Antibody Fv design against Hypp6079 protein

The target was Hypp6079 protein, with the sequence: MSKRLHRHADCLRVLSKANPKLRKAILSSVPNDLLKSICDCSHNVLSGNIRLTPGQKRGLSRHKNTLRQLSNKKIPLSRKRRTLIQKGGFLSLLLSPIISAITSLFGGRK

The starting Fv, numbered sequentially along each chain, was: VH: QVQLKESGPGLVAPSQSLSITCTVSGLSLTNNNVNWVRQPPGKGLEWLGMIYFYGYKAYNSTLKSRLSISKDNSKSQIFLKMNSLQTIDDARYYCVRFLLELEDDDYWGQGTLVTVSA VL: QAVVTQESALTTSPGETVTLTCRSSTGAVTEDNYANWVQEKPDHLFTGLIGATNNRIPGVPARFSGSLIGDKAALTITGAQTEDEAIYFCALYSGDLWVFGGGTKLTVL

Structure prediction before any mutation:
Amino acid sequence: MSKRLHRHADCLRVLSKANPKLRKAILSSVPNDLLKSICDCSHNVLSGNIRLTPGQKRGLSRHKNTLRQLSNKKIPLSRKRRTLIQKGGFLSLLLSPIISAITSLFGGRK
Amino acid sequence: QVQLKESGPGLVAPSQSLSITCTVSGLSLTNNNVNWVRQPPGKGLEWLGMIYFYGYKAYNSTLKSRLSISKDNSKSQIFLKMNSLQTIDDARYYCVRFLLELEDDDYWGQGTLVTVSA
Amino acid sequence: QAVVTQESALTTSPGETVTLTCRSSTGAVTEDNYANWVQEKPDHLFTGLIGATNNRIPGVPARFSGSLIGDKAALTITGAQTEDEAIYFCALYSGDLWVFGGGTKLTVL
Repeated sequence: MSKRLHRHADCLRVLSKANPKLRKAILSSVPNDLLKSICDCSHNVLSGNIRLTPGQKRGLSRHKNTLRQLSNKKIPLSRKRRTLIQKGGFLSLLLSPIISAITSLFGGRK
Repeated sequence: QVQLKESGPGLVAPSQSLSITCTVSGLSLTNNNVNWVRQPPGKGLEWLGMIYFYGYKAYNSTLKSRLSISKDNSKSQIFLKMNSLQTIDDARYYCVRFLLELEDDDYWGQGTLVTVSA
Repeated sequence: QAVVTQESALTTSPGETVTLTCRSSTGAVTEDNYANWVQEKPDHLFTGLIGATNNRIPGVPARFSGSLIGDKAALTITGAQTEDEAIYFCALYSGDLWVFGGGTKLTVL
């Protein structure tokens, strides 16, 4: 897991469970460095680097174009932030496997 | 409703440390980021740094080695500490809530004047 | 670190349209810089006007608008009023840091 993900793990956990109102508020105020961590998650999912359940894979497939947009470095981060605010309902699906991986590495089973 | 109020020492001797407290009412620090900004006499504004609601911090790159920002959510207080003060650090110091994307108010404290005198 | 540049002073008249600009030393100002505009009146009274380039803060008069013009952020006052005489600062976001411009003194005569 990247050091960027660790820096923002607490916020990413909140985002993964946030209702739409809280999600919009958080995404409107977080640093670009956190947005880059979400973009990293999108890239890793599209590249097959994250272990997904069949249900997670089906759920994320519906958002493939948005995930590609987030992974495209030519698109400005401010545009990606706005996309996440407007269309971020998939964030729990995207972030949950990442948060689980972070928890396992830090010994969350203990 | 929303108020940010800075409280600082007024006078500081050269080479000493500055500590300023921002007390916030009408906003929760668990949901809001807070910035520190200063204005030297007769000059413009300088951003010092910020603390995000979840504890992530960012600092002005030229001042980073002398700055520390922290908070106490239960007391609704944010703290600015600056080491090794010199007369160039004379300024009115503000805590501020800035917007990025939300259509909501910016909130400025009244500022507290800090003078570094020999 | 970026240097943010504004006109040092501008003069206008009541009813006129005036545009203040905000330029970055590192390149074109874009929506990624989240340009903010803040008004300072005597004594040290700061009021936010515009956030995220063009979002008017609630309660700010409709004559204030923000935009990108060419490579710069811009604050436009359409139909300036005598109470608009103030110092106007822009702030630009880059690399998770904010940088203020030097401020523009607007005189309304």

All structures and binding outcomes here were predicted from modeled complexes, and none was measured.

Round 1 tried heavy E101T in CDR-H3, which the model suggested had little effect on recognition of the target. The glutamate had made a backbone hydrogen bond with target S28, lain against S28, R81 and I85, and formed a salt bridge with R82. The shorter, neutral threonine kept only the packing and a hydrogen bond at S28. The reach toward the arginines was apparently dispensable here, but the starting sequence remained the working design.

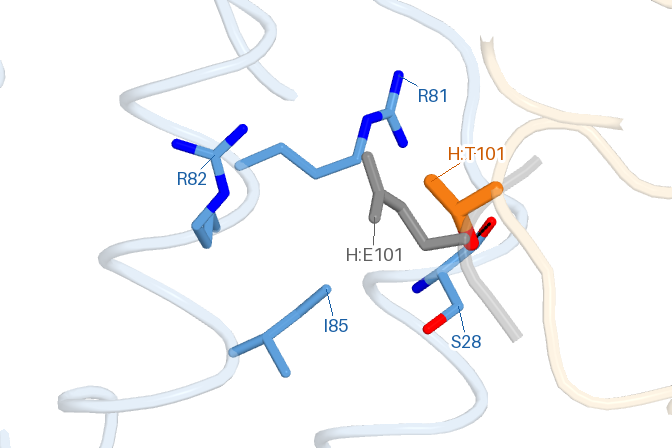
Heavy E101T beside target S28, R81, R82 and I85, with the old side chain in gray, the new one in orange and target residues in blue. Dashes in these pictures mark polar contacts in a single prediction; the text counts only contacts that most of the models share.

In round 2, with light D96Y in CDR-L3, recognition was expected to deteriorate sharply. The aspartate had rested on target P31 and N32 and hydrogen bonded to the backbone of N32 and D33, despite the like charge of D33. The tyrosine variant could not be placed reliably on the target. A bulky ring was probably a poor substitute for a compact carboxylate so close to the backbone.

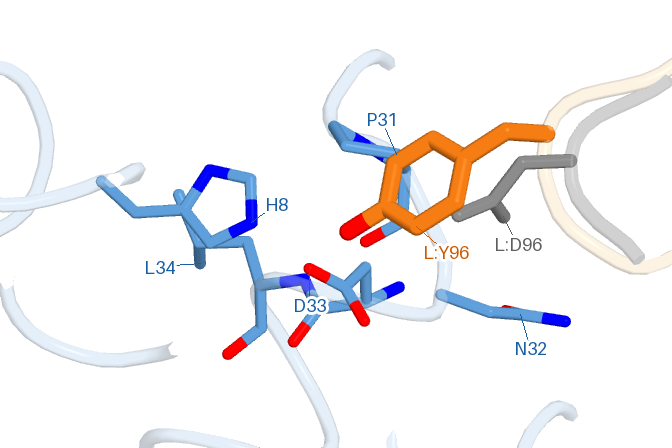
Light D96Y, overlaid on the earlier design's pose, near target P31, N32 and D33.

Round 3 brought heavy Y54F in CDR-H2, and predicted binding weakened greatly. The tyrosine had hydrogen bonded to target H8 while nestling against H8, C11 and P31. With phenylalanine, no dependable complex emerged. The two side chains differ only by a hydroxyl, which pointed to the bond with H8 as an important anchor.

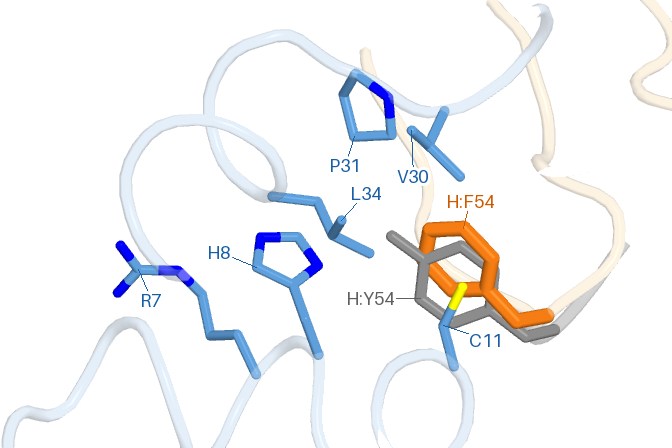
Heavy Y54F, superimposed on the earlier design's pose, among target H8, C11 and P31.

In round 4, light S94Y in CDR-L3 seemed to diminish predicted affinity severely. The serine had no consistent contact with the target, yet the variant's binding position was uncertain. The contacts did not explain this, although a large ring may have disturbed the loop carrying light D96.

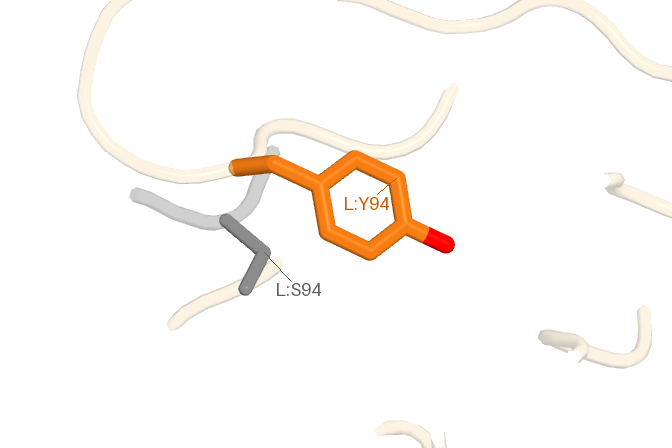
Light S94Y, with no target residue near enough to be drawn.

Round 5 tested light Y34H in CDR-L1, which made the binder much less sticky toward the target in the model. The tyrosine had lain against target S78 and R81 and hydrogen bonded to R81. The histidine variant gave no trustworthy docking. Its smaller ring probably could neither reach as far as the tyrosine hydroxyl nor cover the same surface.

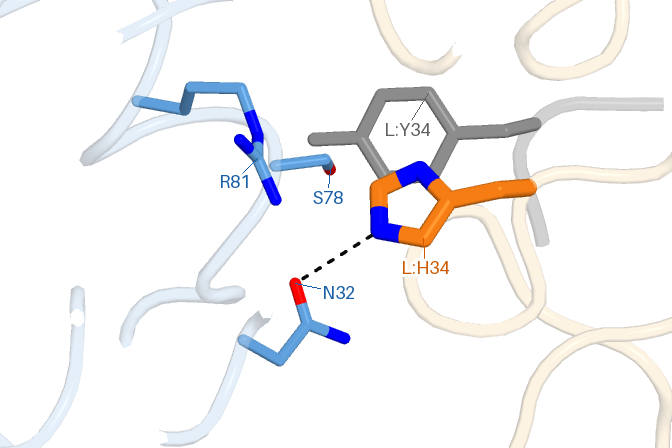
Light Y34H near target N32, S78 and R81.

For round 6, the model suggested that light D96N badly hindered recognition. Asparagine kept the size of aspartate and removed the charge beside target D33, but the contacts along P31, N32 and D33 gave way to an unreliable complex. Together with round 2, this implied that the carboxylate itself mattered, perhaps because it accepts backbone hydrogen bonds more strongly than an amide does.

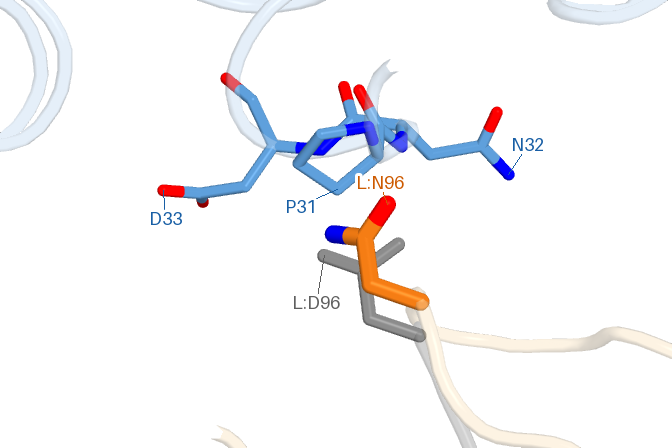
Light D96N, overlaid on the earlier design's pose, beside target P31, N32 and D33.

Round 7 introduced heavy L102E in CDR-H3, and recognition was expected to improve. The leucine had only grazed target S28, whereas the glutamate settled against it. An acid may also have suited this lysine- and arginine-rich target, with K24 nearby, although no new salt bridge appeared. Elsewhere, light E31 lost its salt bridge to target R79, light D32 its packing on P76, and light Y93 its hydrogen bond to the N32 backbone, so the contacts only partly explained the gain. Heavy L102E was carried into the working design.

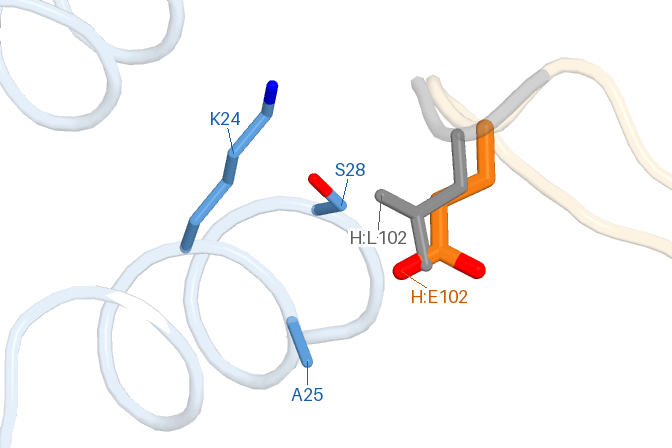
Heavy L102E near target K24, A25 and S28.

With heavy Y52G in CDR-H2 in round 8, computed binding weakened. The tyrosine had covered target V30 and P31, while glycine made no lasting contact. Heavy L100 picked up a backbone hydrogen bond with target S28 and packing against R81, and heavy E101 lost its packing on S28. This rearrangement apparently could not make up for uncovering the nonpolar patch.

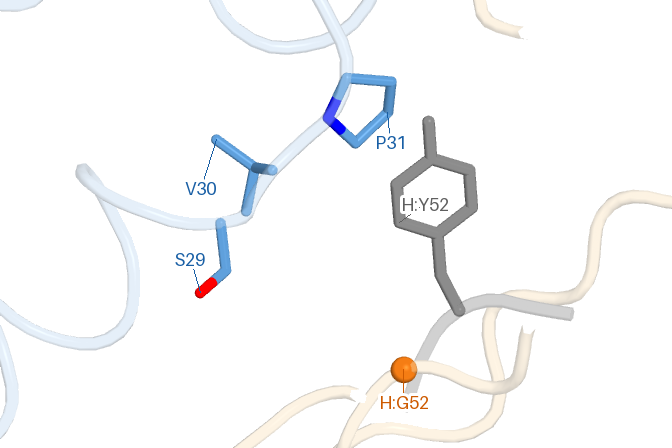
Heavy Y52G beside target S29, V30 and P31.

Round 9 revisited heavy Y54F, now alongside heavy E102, and it seemed to cut predicted affinity drastically. The tyrosine had still been bonded to target H8 and seated against C11 and P31, and the phenylalanine variant again had no convincing placement. The hydroxyl appeared to matter in both backgrounds.

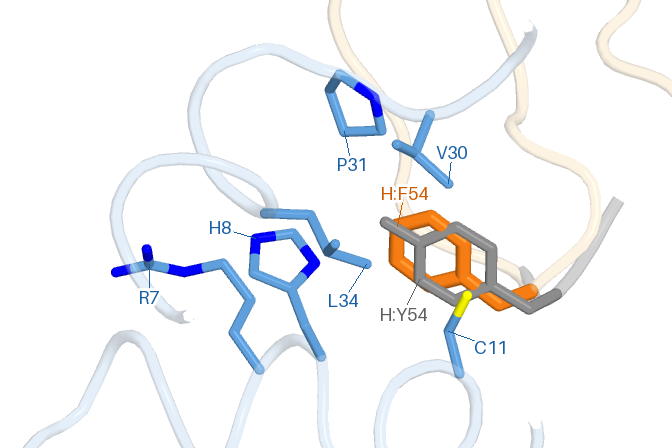
Heavy Y54F in the heavy E102 background, superimposed on the earlier design's pose, near target H8, C11 and P31.

In round 10, light Y93T in CDR-L3 left the modeled binder less sticky. The tyrosine had merely brushed target P31 and N32, and threonine had no steady hold on the target. Light D32 gained contacts with target P76 and the L77 backbone, and light Y34 a hydrogen bond to N32. The contacts offered little explanation for the decline, though the ring may have helped support the neighboring loops.

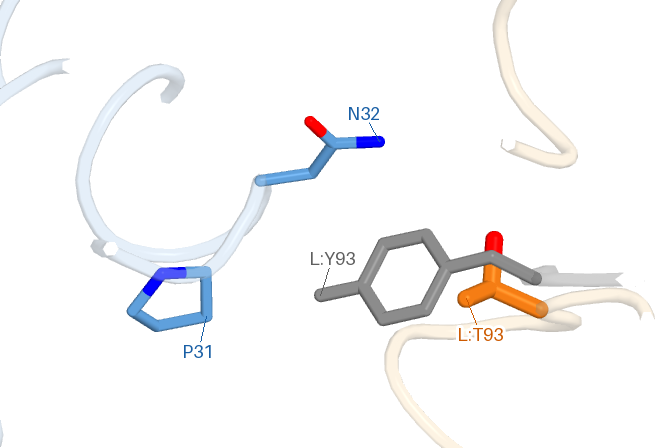
Light Y93T near target P31 and N32.

Round 11 applied light D96N to the updated working design, and the model suggested that it greatly impaired recognition. The aspartate had retained its packing on target P31 and N32 and its bonds to the N32 and D33 backbone, while asparagine again left the complex poorly defined. Any relief of repulsion from D33 seemed too small to offset losing the carboxylate.

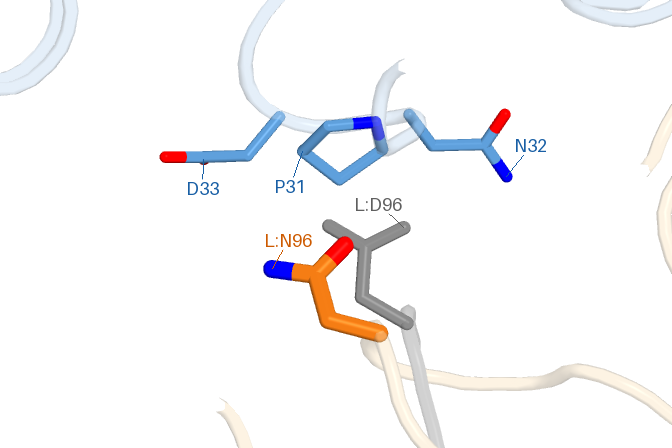
Light D96N in the heavy E102 background, beside target P31, N32 and D33.

Round 12 tried heavy E101Q, under which recognition was expected to fall steeply. Glutamine preserved the backbone hydrogen bond with target S28 and the packing on S28 and R81, but lost I85. Light D96 stopped packing on target N32, while light D32 gained contacts with P76 and the L77 backbone and light Y34 bonded to N32. Losing a negative charge near R81 and R82 was not a sufficient explanation, since neutral threonine had been tolerated in round 1. The background had changed since then, and the size of the drop remained unexplained.

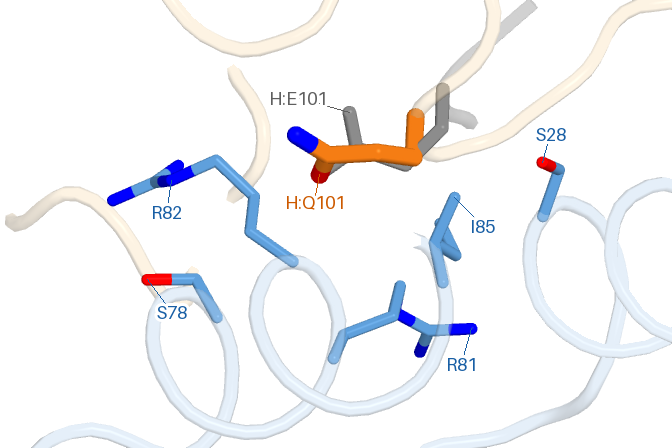
Heavy E101Q among target S28, R81, R82 and I85.

With heavy Y56L in CDR-H2 in round 13, predicted binding declined. The tyrosine had spanned target R7, H8 and P31, but leucine touched only R7. Heavy L100 gained contacts with target S28 and R81, and heavy E101 with R82, evidently without compensating. A broad, flat ring probably bridged the histidine and proline better than a shorter, branched side chain could.

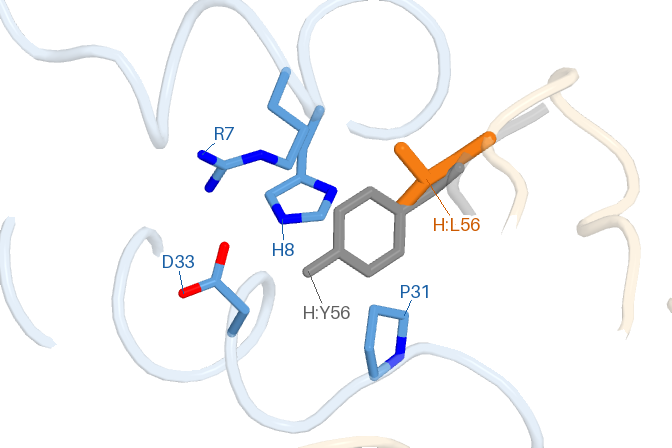
Heavy Y56L near target R7, H8 and P31.

In round 14, heavy F53E in CDR-H2 seemed to reduce computed affinity sharply. The phenylalanine had sat against target C11, I26 and V30, and the glutamate variant found no credible binding position. Those neighbors are all nonpolar, so a carboxylate there would probably have shed water without gaining a partner, however basic the target was overall.

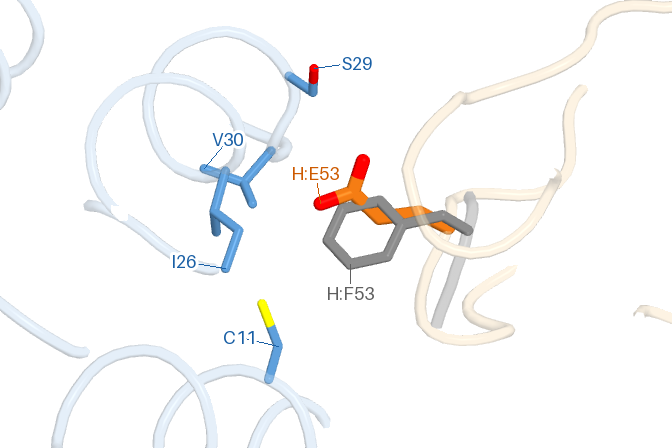
Heavy F53E, overlaid on the earlier design's pose, among target C11, I26 and V30.

Round 15 tested heavy Y52W, which made the binder much stickier toward the target in the model. Tryptophan kept the tyrosine's packing on target V30 and P31 and added a hydrogen bond to the S29 backbone, presumably through its ring NH. Light D96 also no longer sat close to the like charge of target D33. Taken with the glycine in round 8, this suggested that the site rewarded a large aromatic surface, especially one with a well-placed donor. Heavy Y52W joined the working design.

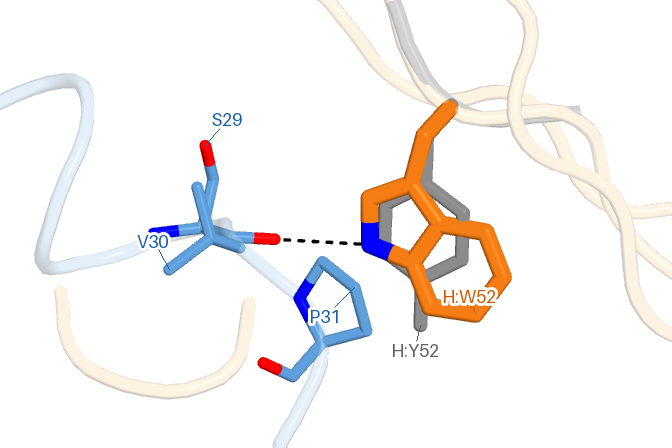
Heavy Y52W beside target S29, V30 and P31.

The best design overall carried heavy L102E and heavy Y52W. It was predicted to bind far better than the starting Fv, with a confidently modeled interface, and its sequence was: VH: QVQLKESGPGLVAPSQSLSITCTVSGLSLTNNNVNWVRQPPGKGLEWLGMIWFYGYKAYNSTLKSRLSISKDNSKSQIFLKMNSLQTIDDARYYCVRFLLEEEDDDYWGQGTLVTVSA VL: QAVVTQESALTTSPGETVTLTCRSSTGAVTEDNYANWVQEKPDHLFTGLIGATNNRIPGVPARFSGSLIGDKAALTITGAQTEDEAIYFCALYSGDLWVFGGGTKLTVL

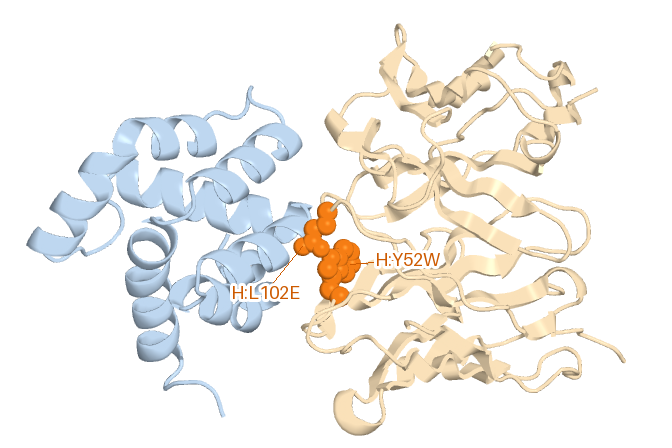
The whole final complex, with the target in pale blue, the binder in pale orange and the side chains that differ from the start as orange spheres.

Against this target, the predictions favored an aromatic CDR-H2: tryptophan at heavy 52 over target S29, V30 and P31, phenylalanine at heavy 53 against C11, I26 and V30, tyrosine at heavy 54 bonding to H8, and tyrosine at heavy 56 across H8 and P31. They also favored aspartate at light 96 against the N32 and D33 backbone, tyrosine at light 34 by S78 and R81, and glutamate at heavy 102 beside S28. Heavy E101 and light E31 paired with target R82, light D32 bonded to S78, and heavy N33 bonded to the S29 backbone. Of these four, only heavy 101 was varied, and it tolerated threonine in the starting design but not glutamine after heavy L102E.

The predictions argued against replacing the interface rings with smaller side chains, putting charge on the nonpolar patch under heavy F53, removing the heavy Y54 hydroxyl or neutralizing light D96. They also favored leaving light Y93 and S94 in place, even though neither touched the target much.